Student: The target is bacterial thioredoxin: MSNAIKVTKSTFENEVLTQAQLTIVKFGAEWCGPCKKLDPIIDEIVKDNGDVKVCYVDIDHDGELAAEYGILSVPSTLFFKQGKVMSSIIGLVPKAKLQTAIDQYK

The starting binder is a nanobody: QVQLVESGGGLVQAGGSLRLSCAASGSTSSLDAMGWYRQAPGKQRDFLAVITSDGSTYYADSVKGRFTISRDNAKNTAYLQMNSLKVEDTAVYYCAAYVGSDYYKAYWGQGTQVTVSS

Tutor: Every structure and binding outcome here is a computer prediction, not a measurement.

Student: Judge the binder's D102S variant: does binding drop?

Tutor: No, predicted binding holds steady. In CDR3, both aspartate and serine make a backbone-to-backbone hydrogen bond with target L92, which probably explains why the side chain can change. The starting design remains our baseline, the design each swap is made on and compared with.

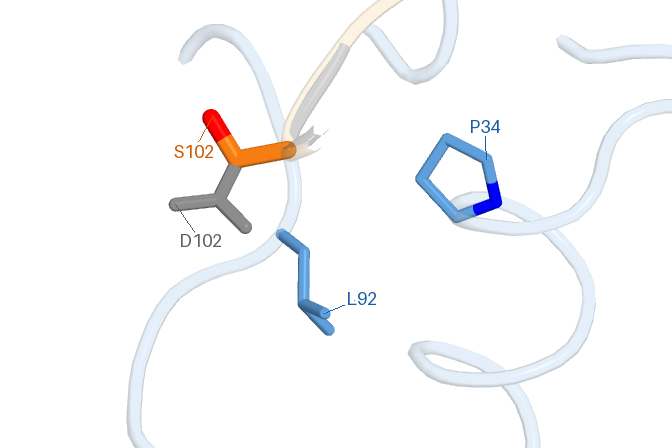
D102S near target P34 and L92, with the old side chain gray, the new one orange and target residues blue. Only one of the repeated predictions is pictured each time, with dashes for its possible hydrogen bonds; the text counts only contacts that most of the models share.

Student: Could V50E weaken the interaction?

Tutor: Yes, it likely weakens it greatly. V50 in CDR2 rests against target W31, and with glutamate the binder has no reliable placement. Burying a charge beside that tryptophan is a plausible cause.

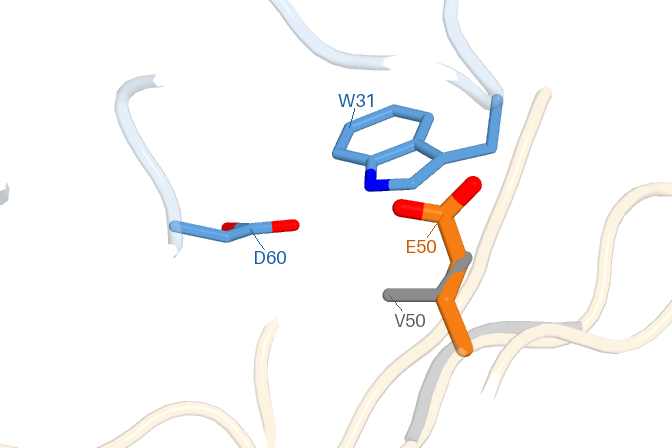
V50E laid onto the baseline pose, with target W31 and D60.

Student: Tell me whether Y58N improves affinity.

Tutor: No, predicted affinity drops sharply. Y58 in CDR2 lies against target E30 and W31 and hydrogen-bonds to target K36. The shorter asparagine only grazes the first two and loses the bond. A new backbone hydrogen bond from binder A106 to target L72 apparently cannot compensate.

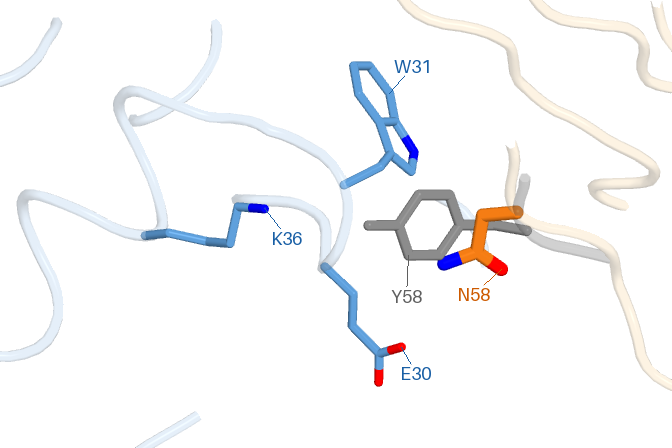
Y58N with target E30, W31 and K36.

Student: Judge T52A with Y98F: does binding drop?

Tutor: Yes, it is predicted to drop. In CDR2, alanine gives up threonine's faint touch on target W31. In CDR3, phenylalanine still meets W31 but lacks the hydroxyl. Binder F47 gains contact with that tryptophan too, so the contacts offer no clear explanation.

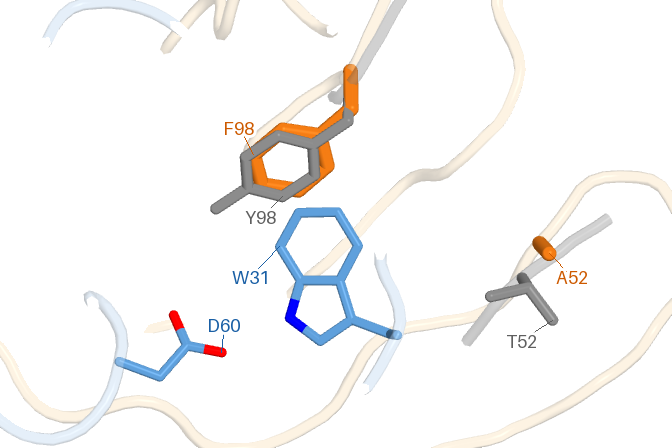
T52A and Y98F with target W31 and D60.

Student: Could Y58W with Y104F weaken the interaction?

Tutor: Yes, the pair likely weakens it. Binder W58 keeps target W31 but loses E30 and the bond to K36. In CDR3, F104 keeps target W31, C32 and P34 and the backbone bond to V74, but stops packing against that valine. Either swap could be responsible.

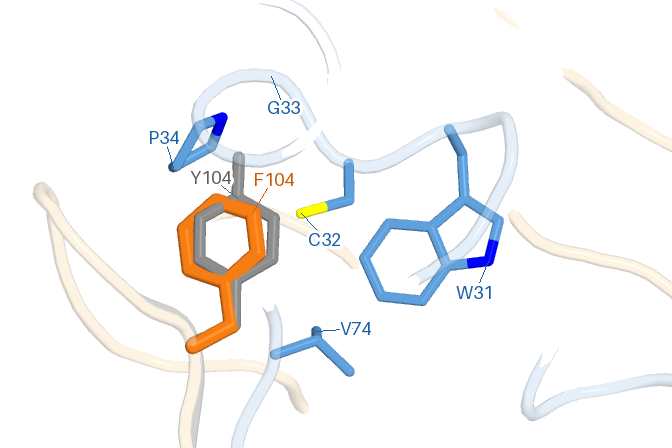
Y104F with target W31, C32, G33, P34 and V74.

Student: Does A33W improve affinity?

Tutor: No, modelled affinity falls steeply. The small A33 in CDR1 sits against target W31, whereas the variant finds no convincing binding arrangement. There is probably too little room for such a large ring.

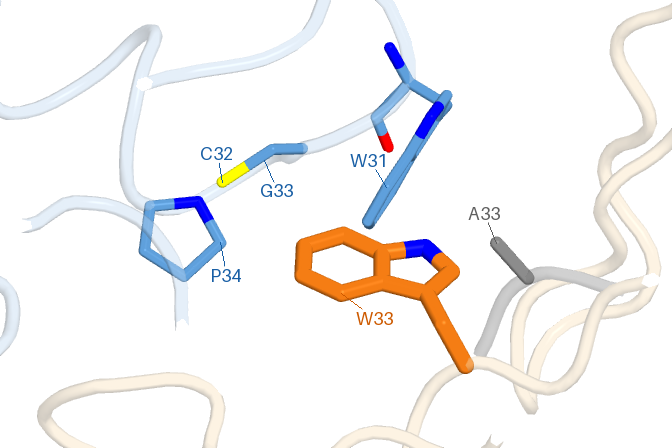
A33W with target W31, C32, G33 and P34.

Student: Judge V50I with Y98R: does binding drop?

Tutor: Yes, computed binding drops. Both original residues touch target W31, but the variant docks differently: its I50 meets target A67 and L72, while its R98 meets L72 and hydrogen-bonds to the target's I71 backbone. These seem poorer substitutes, though neither swap can be blamed alone.

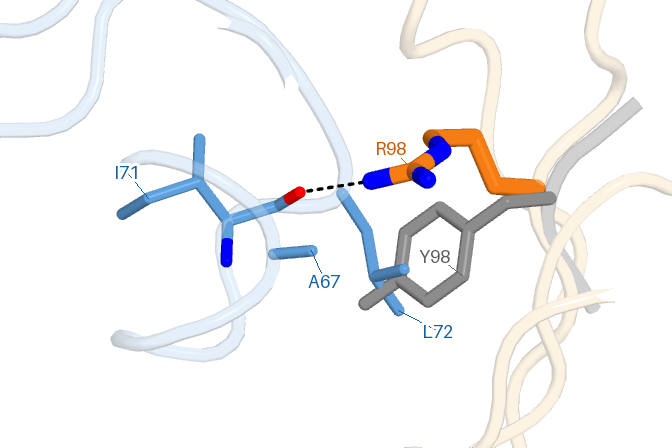
Y98R with target A67, I71 and L72, the old binder laid onto the new pose.

Student: Could S101Y weaken the interaction?

Tutor: Unlikely; it should stay similar. This CDR3 position only brushes target P34 as either serine or tyrosine, so the ring seems to add little. Framework Q44 loses contact with target E64 at no evident cost. The baseline is still the starting design.

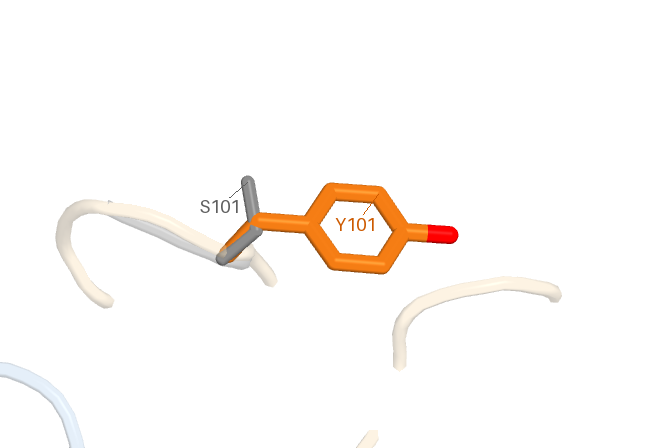
The S101Y swap in close-up.

Student: Tell me whether Y98M with Y104K improves affinity.

Tutor: No, predicted affinity plunges. Both binder tyrosines lie against target W31, and Y104 also reaches target C32, P34 and V74. The variant has no dependable pose. Removing two rings and bringing a charge to this largely nonpolar patch may be too disruptive.

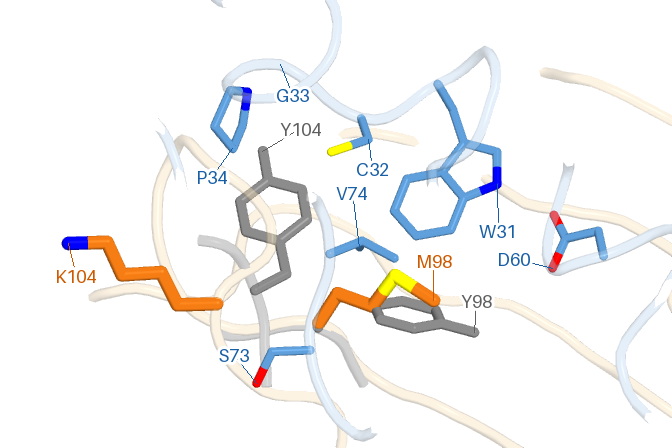
Y98M and Y104K laid onto the baseline pose, with target residues including W31, P34 and V74.

Student: Judge D32Y with D102N: does binding drop?

Tutor: No, predicted binding climbs. In CDR1, D32 has no lasting contact, whereas tyrosine settles against target W31. Binder N102 keeps the backbone bond to target L92, and binder A106 gains one to target L72. The added aromatic contact may help, as may shedding two negative charges. Both swaps enter the baseline.

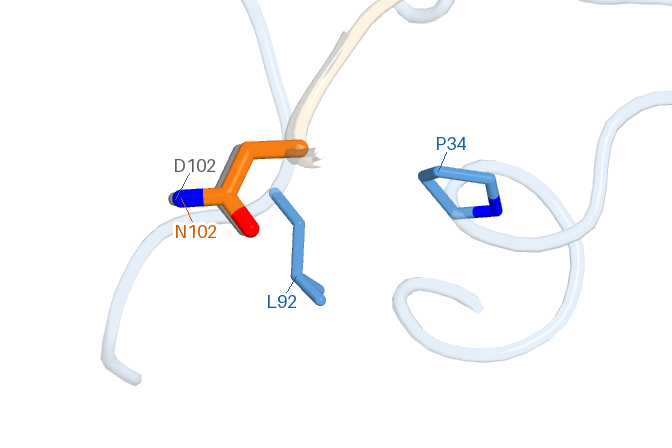
D102N with target P34 and L92.

Student: Could Y58L weaken the interaction?

Tutor: Yes, it likely does. The baseline's Y58 lies against target E30 and W31, while leucine retains only E30. Together with the asparagine result, this suggests that the tyrosine ring is well shaped to span both.

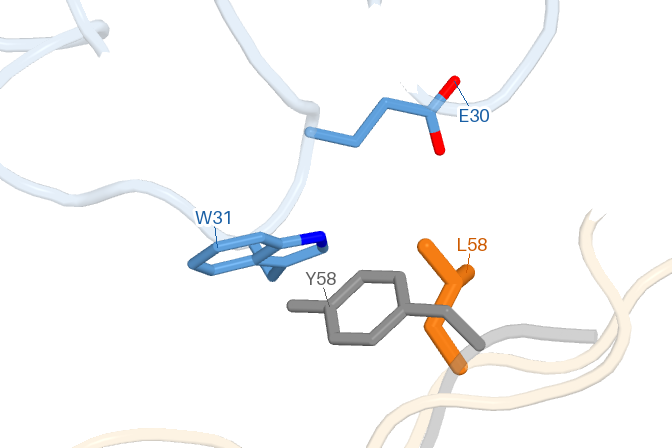
Y58L with target E30 and W31.

Student: Does Y103G with Y104I improve affinity?

Tutor: Yes, modelled affinity improves, although CDR3 loses packing. Binder Y103 covers target S73, I90 and G91, while glycine merely skims V74 and G91. Binder I104 keeps target W31, P34 and the V74 backbone bond, but gives up packing against C32 and V74.

Elsewhere, binder Y32 gains contact with target P34 and a hydrogen bond to the G33 backbone, and binder Q44 hydrogen-bonds to target E64. Perhaps a slimmer CDR3 lets CDR1 sit closer. Both swaps join the baseline.

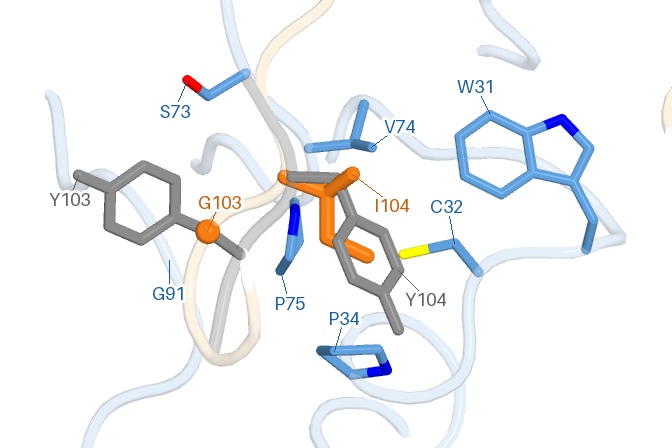
Y103G and Y104I with target residues including W31, P34, V74 and G91.

Student: Judge A33V with Y98F: does binding drop?

Tutor: Yes, the predicted drop is large. Both new residues press against target W31, while binder Y32 loses target P34 and gains a hydrogen bond to the W31 backbone. Valine may nudge its neighbour aside, but Y98F now appears in two unfavorable pairs, so the missing hydroxyl could matter too.

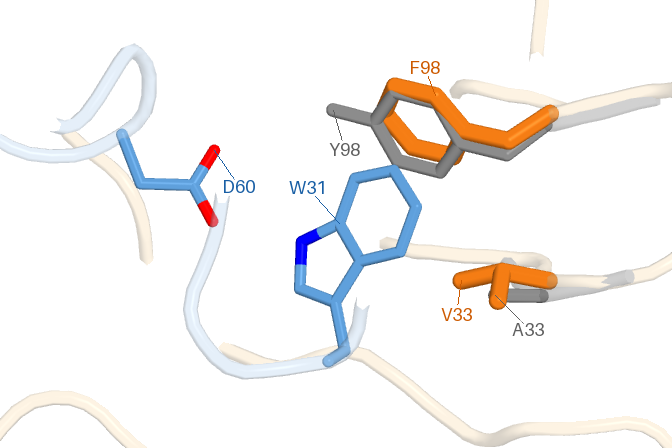
A33V and Y98F with target W31 and D60.

Student: Could I104Y with K105Y weaken the interaction?

Tutor: Yes, it likely weakens it severely. Binder Y104 regains packing against target C32 and V74, and Y105 rests on target L72 and S73, which lysine hardly reaches. However, binder Y32 loses target G33 and P34, and binder N102 stops packing against target L92. Extra bulk here seems to cost more valuable contacts elsewhere.

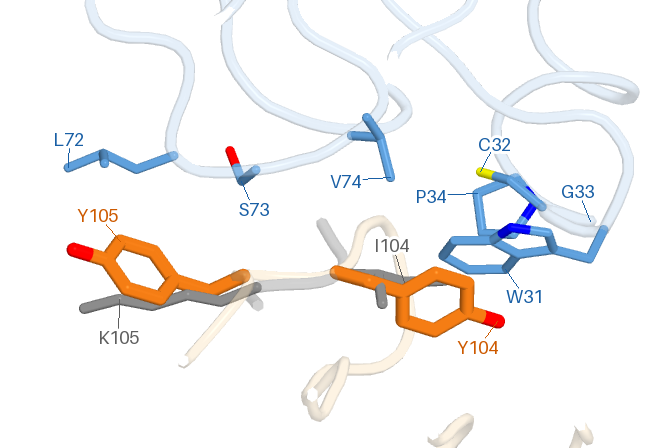
I104Y and K105Y with target residues including W31, P34, L72 and S73.

Student: Tell me whether I104A improves affinity.

Tutor: No, computed affinity falls a long way. Isoleucine's contacts with target W31 and P34 and its backbone bond to V74 give way to a faint touch on S73. Binder Y32 also loses its bond to target G33. Alanine is probably too small to anchor the loop.

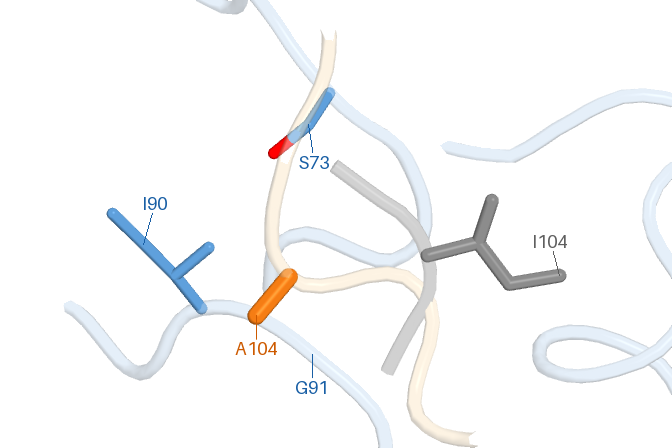
I104A with target S73, I90 and G91, the old binder laid onto the new pose.

Student: Judge S53K with S101K: does binding drop?

Tutor: No, it is expected to hold steady. Position 53 in CDR2 has no consistent target contact before or after, and binder position 101 still only grazes target P34. Both lysines presumably remain in solvent. Neither is carried forward.

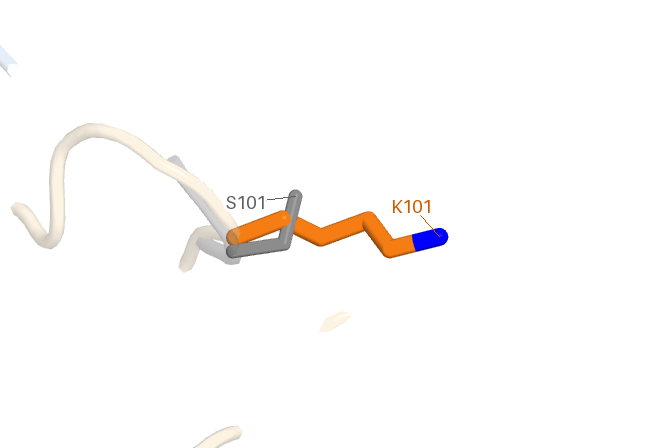
The S101K swap in close-up.

Student: Could N102G with I104F weaken the interaction?

Tutor: Yes, it should weaken it greatly. Glycine keeps the backbone pairing with target L92 but loses asparagine's packing and additional hydrogen bond there. Phenylalanine adds packing against target C32 and V74, yet binder Y32 again loses target G33 and P34. That echoes the I104Y pair, though glycine may share the blame.

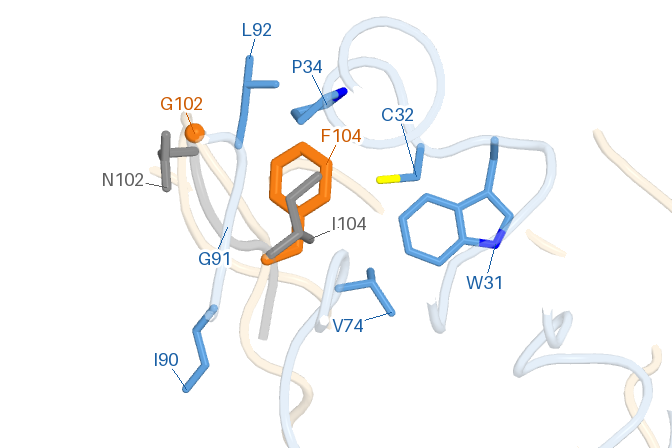
N102G and I104F with target residues including W31, P34, V74 and L92.

Student: Does G103V improve affinity?

Tutor: Yes, predicted affinity improves. Where glycine scarcely reaches the target, valine nestles against its I90 and G91. Binder I104 also gains packing against target V74, although binder Q44 loses its hydrogen bond to target E64. A compact hydrophobic side chain seems to fill the space without disturbing CDR1. This becomes the baseline.

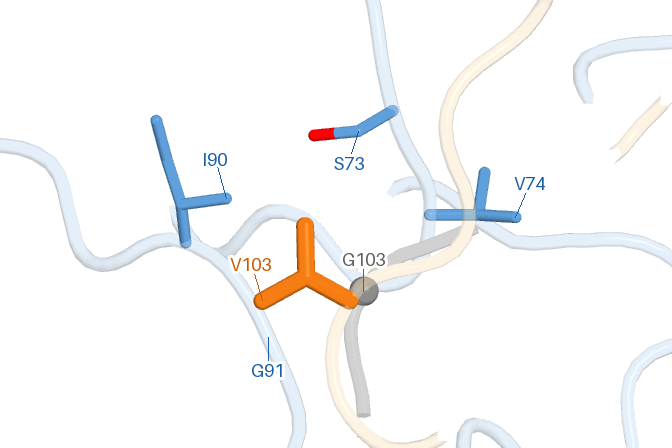
G103V with target S73, V74, I90 and G91.

Student: Judge T52V with I104D: does binding drop?

Tutor: Yes, modelled binding drops heavily. Binder position 52 only brushes target W31 either way. Aspartate loses target W31, P34 and V74 and just grazes S73. Despite some new contacts elsewhere, binder N102 loses its backbone bond to target L92, and binder V103 leaves target I90. A charge at the hydrophobic anchor is the likelier cause, though it is not tested alone.

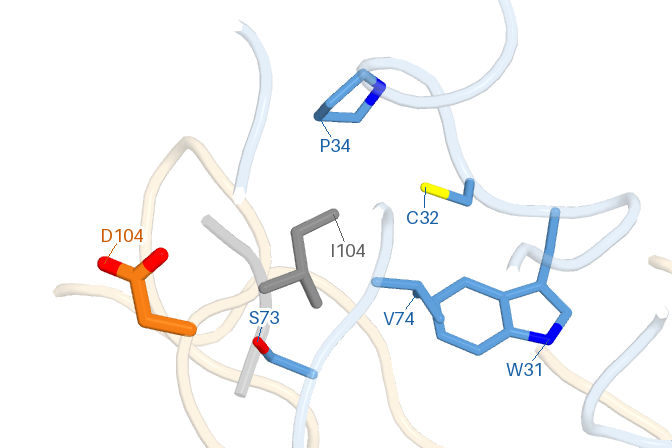
I104D with target W31, C32, P34, S73 and V74.

Student: Which design comes out best overall?

Tutor: The one carrying D32Y, D102N, Y103V and Y104I. It is predicted to bind far better than the start, with a confidently modelled interface.

Its sequence is: QVQLVESGGGLVQAGGSLRLSCAASGSTSSLYAMGWYRQAPGKQRDFLAVITSDGSTYYADSVKGRFTISRDNAKNTAYLQMNSLKVEDTAVYYCAAYVGSNVIKAYWGQGTQVTVSS

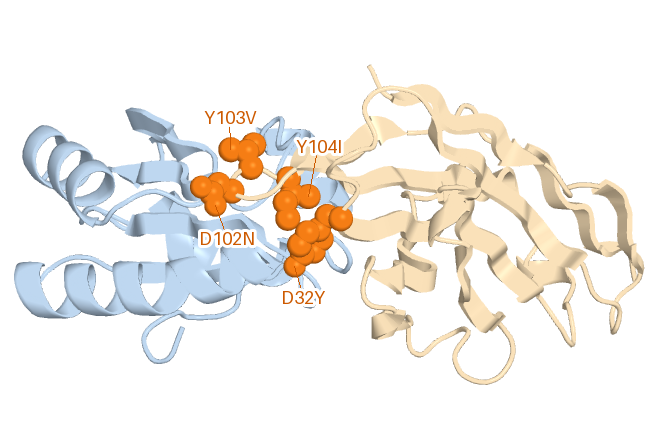
The final complex, with the target pale blue, the binder pale orange and side chains that differ from the start as orange spheres.

Student: What does this target want from a binder?

Tutor: The predictions favor surrounding target W31 with aromatic and small hydrophobic side chains: binder Y32, A33, V50, Y58, Y98 and I104. Tyrosine is the preferred residue among those tried at 58, and the safer choice at 98, where no swap is isolated. At 32, tyrosine also reaches target G33 and P34.

Along CDR3, they favor backbone hydrogen bonds from binder N102, I104 and A106 to target L92, V74 and L72 respectively, with medium-sized, branched hydrophobic residues at 103 and 104. Framework Y37 and F47 meet target D60, and framework Q44 meets target E64, though no swap tests these three.

Binder positions 53 and 101 tolerate the swaps tried. The predictions argue against negative charge at 50, bulk at 33, and alanine at 104. Paired swaps also caution against charged or aromatic residues at 104, where a ring can touch more of the target while apparently costing the binder's Y32 its contacts.